User: The target is an IPExxxVDY family protein from Dokdonia.

Target sequence: MGTFKLVLEDDFGYDFTLIAIHGAIESYYLAYLLNKHLKLRLKRSRNDLIISHDVIAAEFPMYEYHNEKQYTTYHLFSNLTRIKKEPADNLSSLFKTETAIERRFFLEDLPRVDYLLKIREEGSGFAKTKTLKELNQIPQIITAYTVDIEELKTKENLIFE

Starting minibinder: NLEEEASGLSFEELMEKMEYFEERYPEIYQNENVSEEDVEKYMSEEDRKLFLLAREAYERYFQ

Predicted structure:
């Protein structure tokens, strides 16, 4: 019994709250609603989130806000994006058909979720509780709830800088 | 130009513009069957310019 529990690596990188948001509204309007109702200052990130699989990259629009006084960071991003799929070879271009549009999900485990809100905070989880309550009071949001990250098969996608 | 004008908006001015359009043209934000493009056709020329400006400011980055 020479060890005090070594829990350092089982929570490594996943010490954040993830909230799923259902709403059929544009991402810019959702960012506005969060800024208005939650008193945030979300702004469009200069770079979208990118999920690459081989040569195919899917880009997901993201808004971000860091509150330095509360040591809390918010990332709001789409769970769905659309990409154009190019023909795979030159013979396909000779028999050219219209470009296919494919849907890609940031979290494939949750194909019905419209947006994800990632909250990294120090301390008691006060921002999590407040945010969930206020999100569910916004009329344009159908529902919002926390996601159990341990059950996600694609959870490594949530580790971004 | 639109990008230059958008970069001149403060955060507070942008929030006020979005609030104006939310109140003036609620069908954009509350009716899934009505696109932004459809509502733009019914805006006055001045409101249309302001709407595009506000959207550009949110979609490209606050300066």

All structures and mutation effects here are computed predictions, not measurements.

Should the binder mutations E22->I + Y29->W go into affinity maturation?

Advisor: No; they are predicted to undermine binding badly. In the starting design, binder E22 hydrogen-bonds to target Y29 and Y32 and pairs with K36, while the binder's Y29 rests against the target's Y29. Isoleucine cannot make those polar bonds, which may be why the variant has no reliable placement.

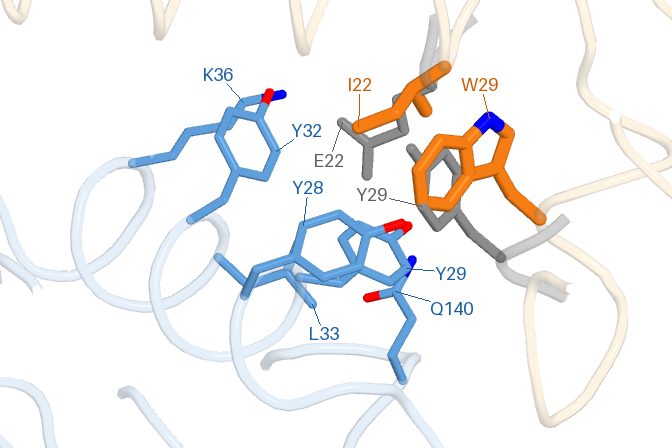
E22->I + Y29->W near target Y29, Y32 and K36, with old side chains gray, new ones orange and target residues blue. Each close-up shows one of several predicted models, with close polar atoms joined by dashes; some don't hold up in repeat predictions, and the text doesn't count them.

User: Does F11->Y + M18->G + R55->H leave binding intact?

Advisor: No, predicted binding is severely impaired, with no clear docking. Originally, binder F11 touches target N35 and R41, M18 meets Y28 and Y32, and R55 lies against Y28. Glycine removes a side chain and may destabilize the helix, though any of the three could contribute.

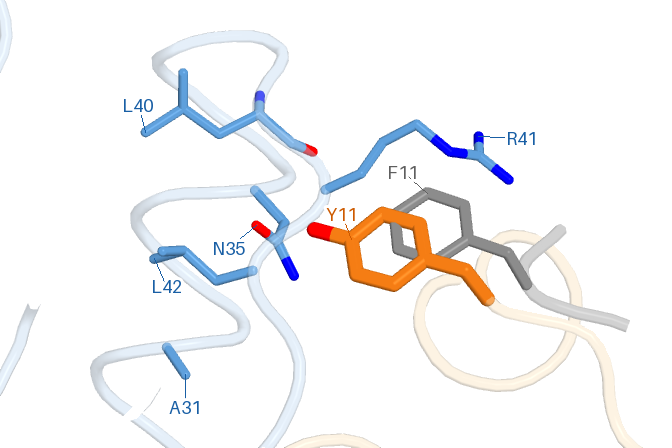
F11->Y, overlaid on the starting pose, near target N35 and R41.

User: What happens to binding with E19->L + Y61->Q + F62->Y?

Advisor: It is expected to get much weaker. Binder E19 only grazes target Y32 and K36, whereas Y61 lies against target S45 and R46, and F62 against K43. Disturbing this tail may matter, but the new complex is too uncertain to tell.

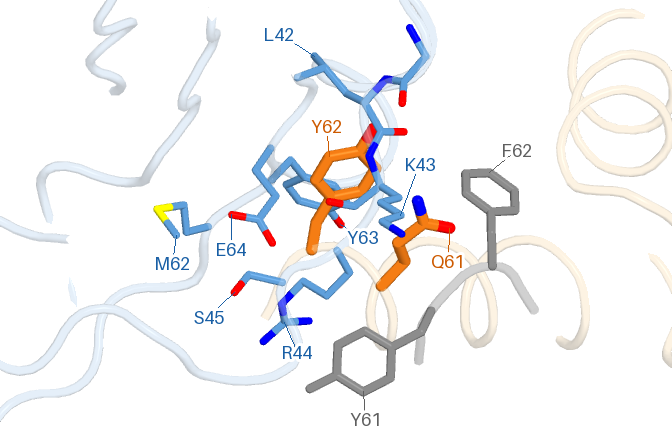
Y61->Q + F62->Y, overlaid on the starting pose, near target K43, R44 and S45.

User: Is E19->W + Y58->V an upgrade?

Advisor: No, a large predicted downgrade, without a dependable binding position. Binder Y58 nestles against target Y28, A31 and Y32 and hydrogen-bonds to N35. Valine is probably too short to fill that space, and tryptophan at 19 may add crowding.

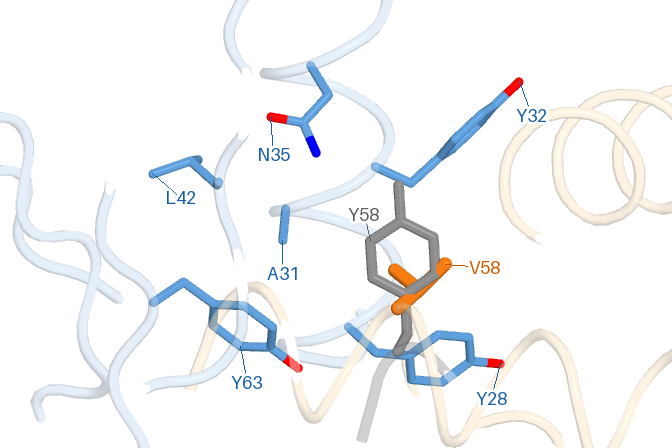
Y58->V, overlaid on the starting pose, near target Y28, Y32 and N35.

User: In the model, does Y29->F + Y61->M tighten or loosen the complex?

Advisor: It loosens the modelled complex. Binder F29 still meets target Y29, but M61 only brushes target R44, S45 and R46, losing the tyrosine's packing and its hydrogen bond to the R46 backbone. Binder E36 also lets go of target Y28. The starting design remains the best design so far.

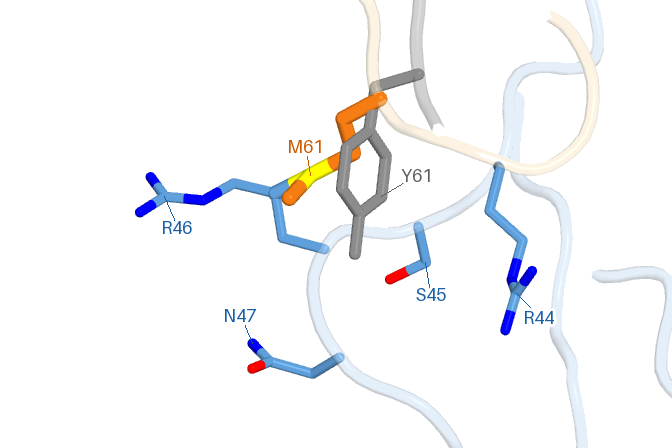
Y61->M beside target R44, S45 and R46.

User: Say we engineer in R55->S + F62->H. Gain, loss, or no real change?

Advisor: A large predicted loss, with no trustworthy docking. Binder R55 and F62 normally lean on target Y28 and K43, respectively. A short serine and a more polar histidine may cover those side chains poorly.

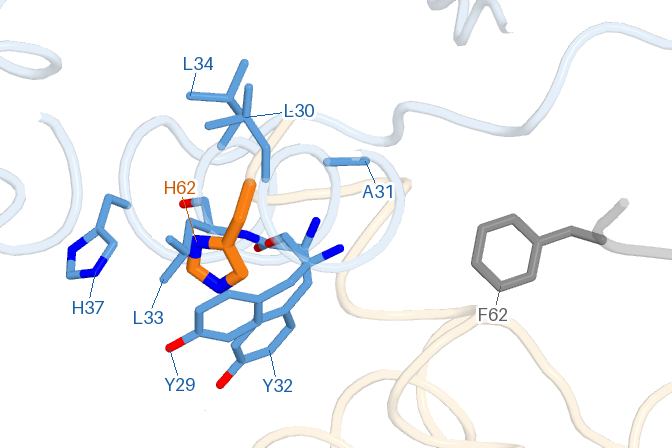
F62->H, overlaid on the starting pose, with target Y29, Y32 and L33.

User: Should E12->W + M18->F + Y61->W go into affinity maturation?

Advisor: No; they seem to undermine predicted binding. Tryptophan cannot keep binder E12's salt bridge to target R41, and bulkier residues at 18 and 61 may fit poorly against target Y32 and R46. The variant's placement is uncertain, so these are only inferences.

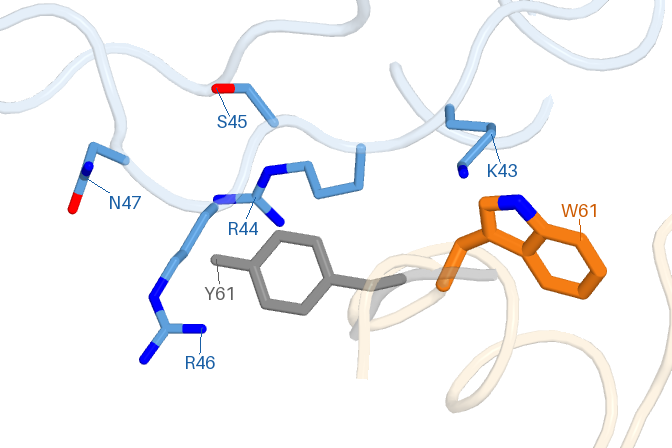
Y61->W beside target R44, S45 and R46.

User: Does E19->Q + E32->D leave binding intact?

Advisor: Yes, predicted binding is essentially untouched. Binder Q19 gains a backbone hydrogen bond with target Y32, while the shorter D32 scarcely reaches target A24. Binder E36 loses its hold on target Y28, suggesting that contact is dispensable. Neither mutation is kept.

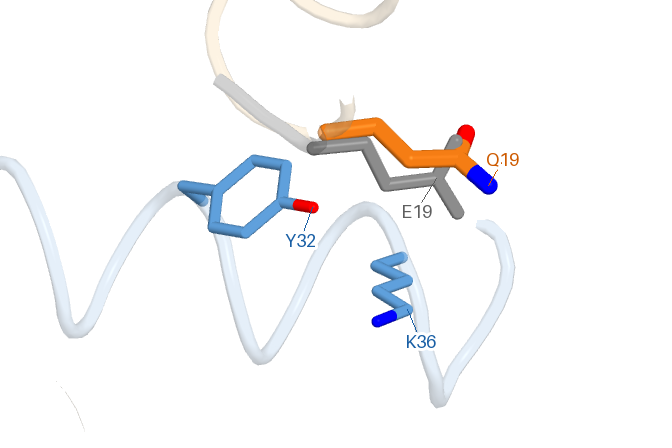
E19->Q beside target Y32 and K36.

User: What happens if we go with M18->S + E19->M + Y58->R?

Advisor: Predicted binding gets far weaker, and no convincing complex forms. Binder M18 and Y58 both cover target Y28 and Y32. A small polar serine and a charged arginine probably suit those rings poorly; the effect of M19 cannot be separated.

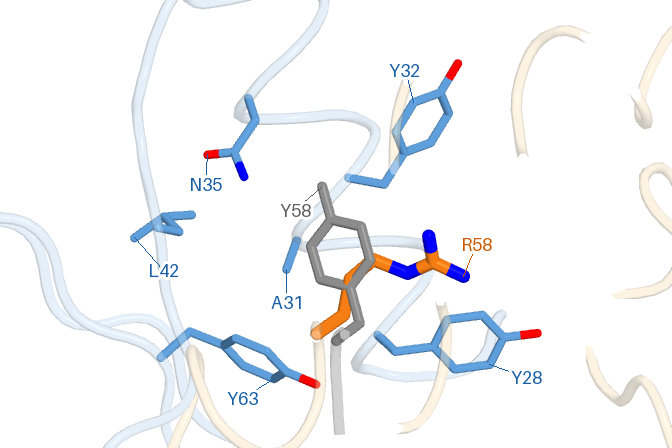
Y58->R, overlaid on the starting pose, near target Y28, A31 and Y32.

User: Is E12->K + E36->K + E59->F an upgrade?

Advisor: No, a steep predicted downgrade, leaving the docking unresolved. Lysine at binder 12 may repel target R41, the glutamate's former partner. Binder E36 and E59 both touch target Y28, and E59 has a backbone hydrogen bond with R44, so several contacts are at risk together.

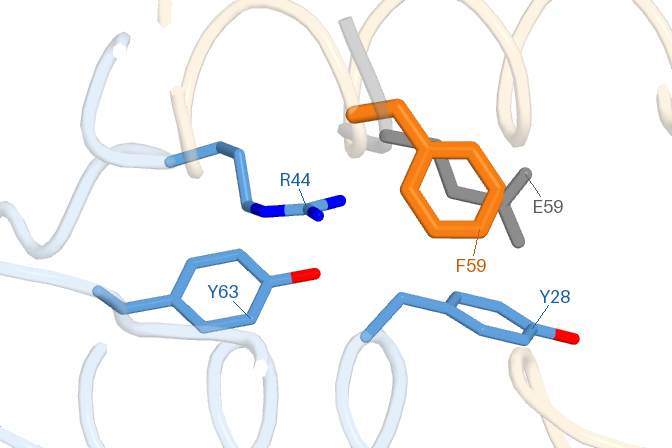
E59->F, overlaid on the starting pose, near target Y28, R44 and Y63.

User: Does F11->L + M15->F tighten or loosen the modelled complex?

Advisor: It loosens it greatly, leaving no reliable predicted arrangement. Binder M15 fits among target Y32, N35 and K36, with F11 also against N35. A rigid ring may not fit where flexible methionine does, and leucine offers less surface at 11.

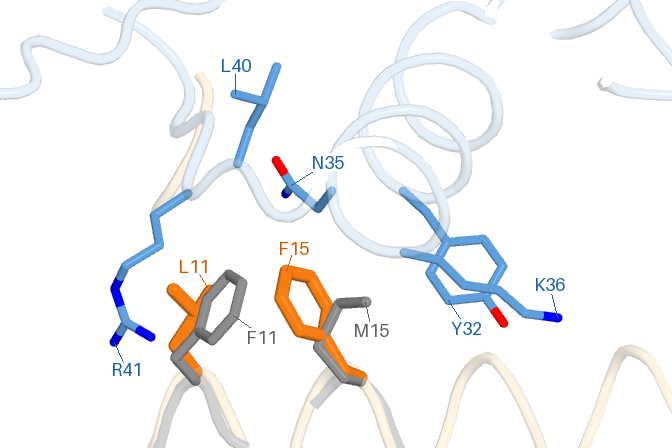
F11->L + M15->F, overlaid on the starting pose, near target Y32, N35 and R41.

User: Say we introduce F11->N + Y58->R. Gain, loss, or no real change?

Advisor: A heavy predicted loss. Both binder rings flanking target N35 become polar side chains, which plausibly weakens packing, though the new contacts cannot be established. The starting design is still the best design so far.

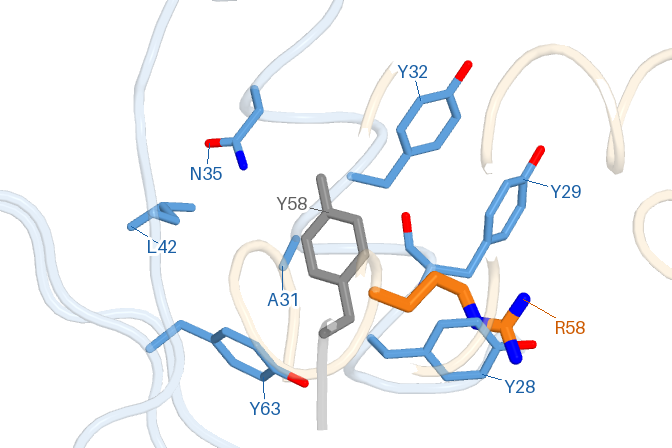
Y58->R, overlaid on the starting pose, near target Y28, Y32 and N35.

User: Should E19->D + Y61->P go into affinity maturation?

Advisor: Yes; they seem to boost predicted binding. Binder D19 hydrogen-bonds to target Y32, which E19 only skimmed. P61 trades the tyrosine's contacts for packing against target R44 and R46, and binder F62 gains a main-chain hydrogen bond with R44. Proline may hold the tail in a useful shape. Both mutations carry forward.

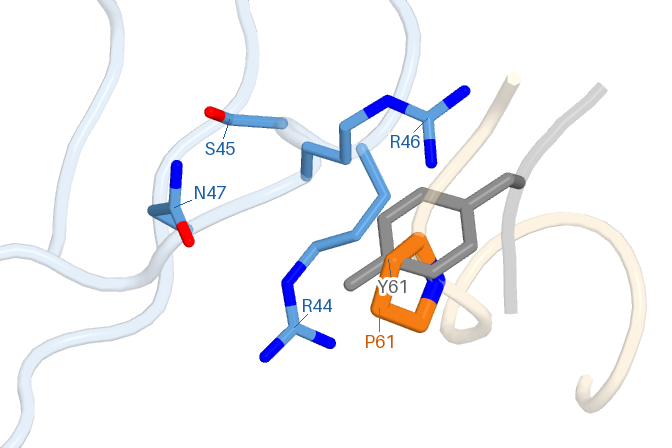
Y61->P beside target R44 and R46.

User: Does adding Y29->I + E32->G leave binding intact?

Advisor: Yes, and it improves it in the prediction. Binder I29 still touches target Y29. G32, replacing a glutamate that now lacks a steady partner, bonds backbone to backbone with target E26. Binder Q30 and V34 gain backbone hydrogen bonds with target Q140 and E26, respectively, so glycine may let the loop settle closer. Both mutations are kept.

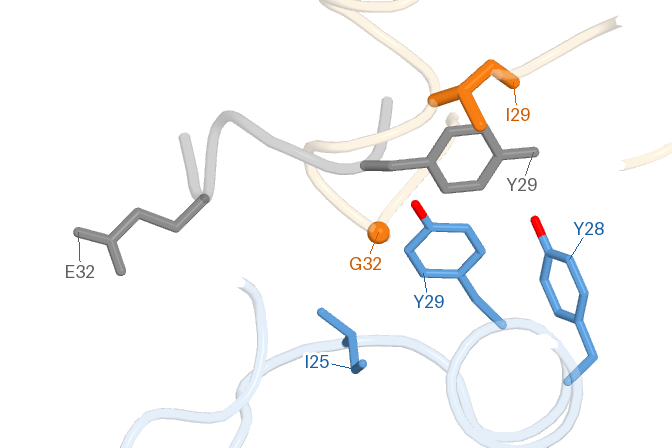
Y29->I + E32->G beside target I25, Y28 and Y29.

User: What happens with I29->F + V34->I + L50->I?

Advisor: Predicted binding improves. Binder I34 lies against target E26, Y28 and Y29, where valine offered a backbone bond. F29 keeps contact with target Y29 and gains a backbone bond with Q140. Binder position 50 has no steady contact either way, but neighboring F51 now reaches target Y28. Broader packing may outweigh losses such as binder Y58's hydrogen bond to target N35. This becomes the best design so far.

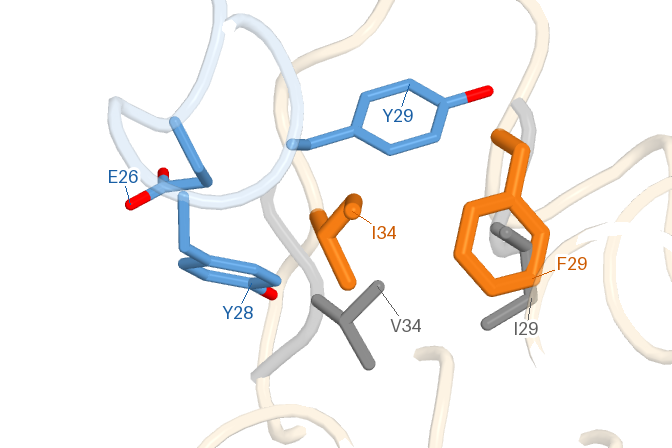
I29->F + V34->I beside target E26, Y28 and Y29.

User: Is F11->L + N33->I an upgrade?

Advisor: No, a predicted downgrade, so neither is kept. Binder L11 touches target R41 and K43 but leaves N35, and I33 rests on target A24 without the former backbone bond. The salt bridge from binder D19 to target K36 also disappears.

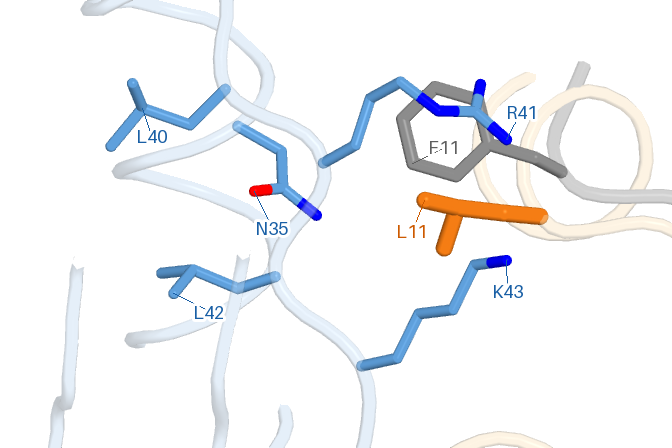
F11->L beside target N35, R41 and K43.

User: In the model, does E23->N + Q63->N tighten or loosen the complex?

Advisor: Neither; modelled binding is about the same. Binder position 23 has no stable target contact, and N63 gives up glutamine's backbone hydrogen bond with target R46 at little apparent cost. The best design so far stands.

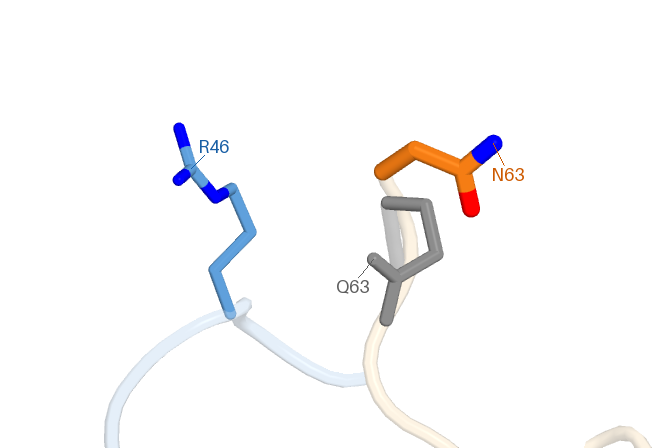
Q63->N beside target R46.

User: Say we engineer in F29->K + F62->Y. Gain, loss, or no real change?

Advisor: A predicted loss, so the pair is dropped. Binder Y62 preserves the contacts with target K43 and R44, but K29 loses the packing against target Y29. The binder's G32 and N33 also lose their backbone bonds to the target. That points toward the lysine, without isolating it.

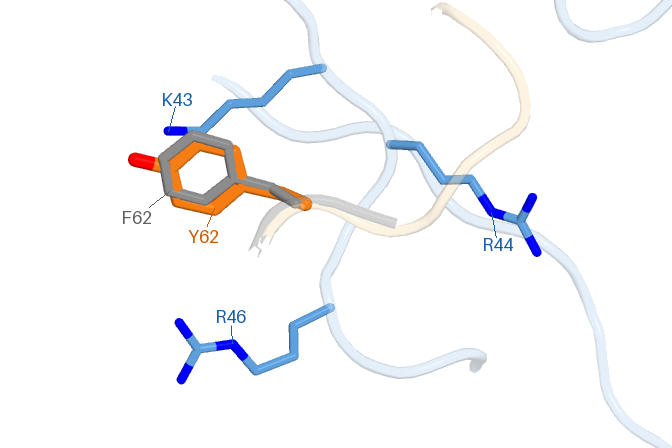
F62->Y beside target K43, R44 and R46.

User: Which design is best overall?

Advisor: The one carrying E19->D + Y29->F + E32->G + V34->I + L50->I + Y61->P. It is predicted to bind far better than the start, with a confidently modelled interface.

Its sequence: NLEEEASGLSFEELMEKMDYFEERYPEIFQNGNISEEDVEKYMSEEDRKIFLLAREAYERPFQ

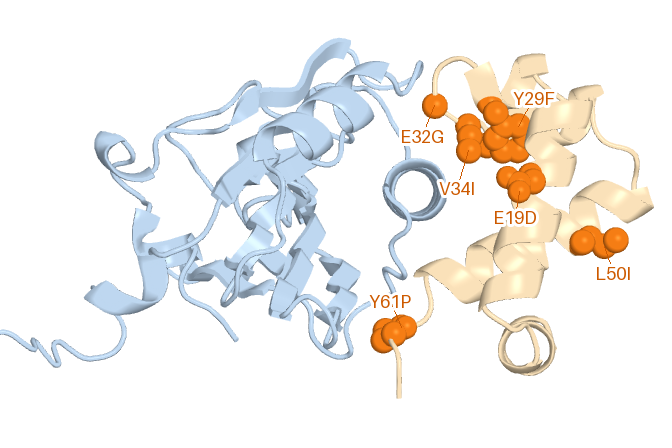
The whole final complex, with the target pale blue, the binder pale orange and changed side chains as orange spheres.

User: What does this target want from a binder?

Advisor: The predictions favor hydrophobic cover for target Y28, Y29 and Y32, supplied by binder M15, M18, F29, I34, F51 and Y58, with R55 and E59 also against Y28. They favor phenylalanine at binder 11 beside target N35, and acids facing positive charges: binder E12 for target R41, and D19 and E22 for K36.

At the edges, they favor loops that pair with the target's backbone: binder G32 and N33 with target E26 and A24, and F62, following proline at 61, with target R44.

They disfavor combinations that remove the acids at binder 12 or 22, shrink 11, 18, 55 or 58, enlarge 15, or put positive charge at 29 or 58. Every round changes several residues, so each single-position preference remains an inference.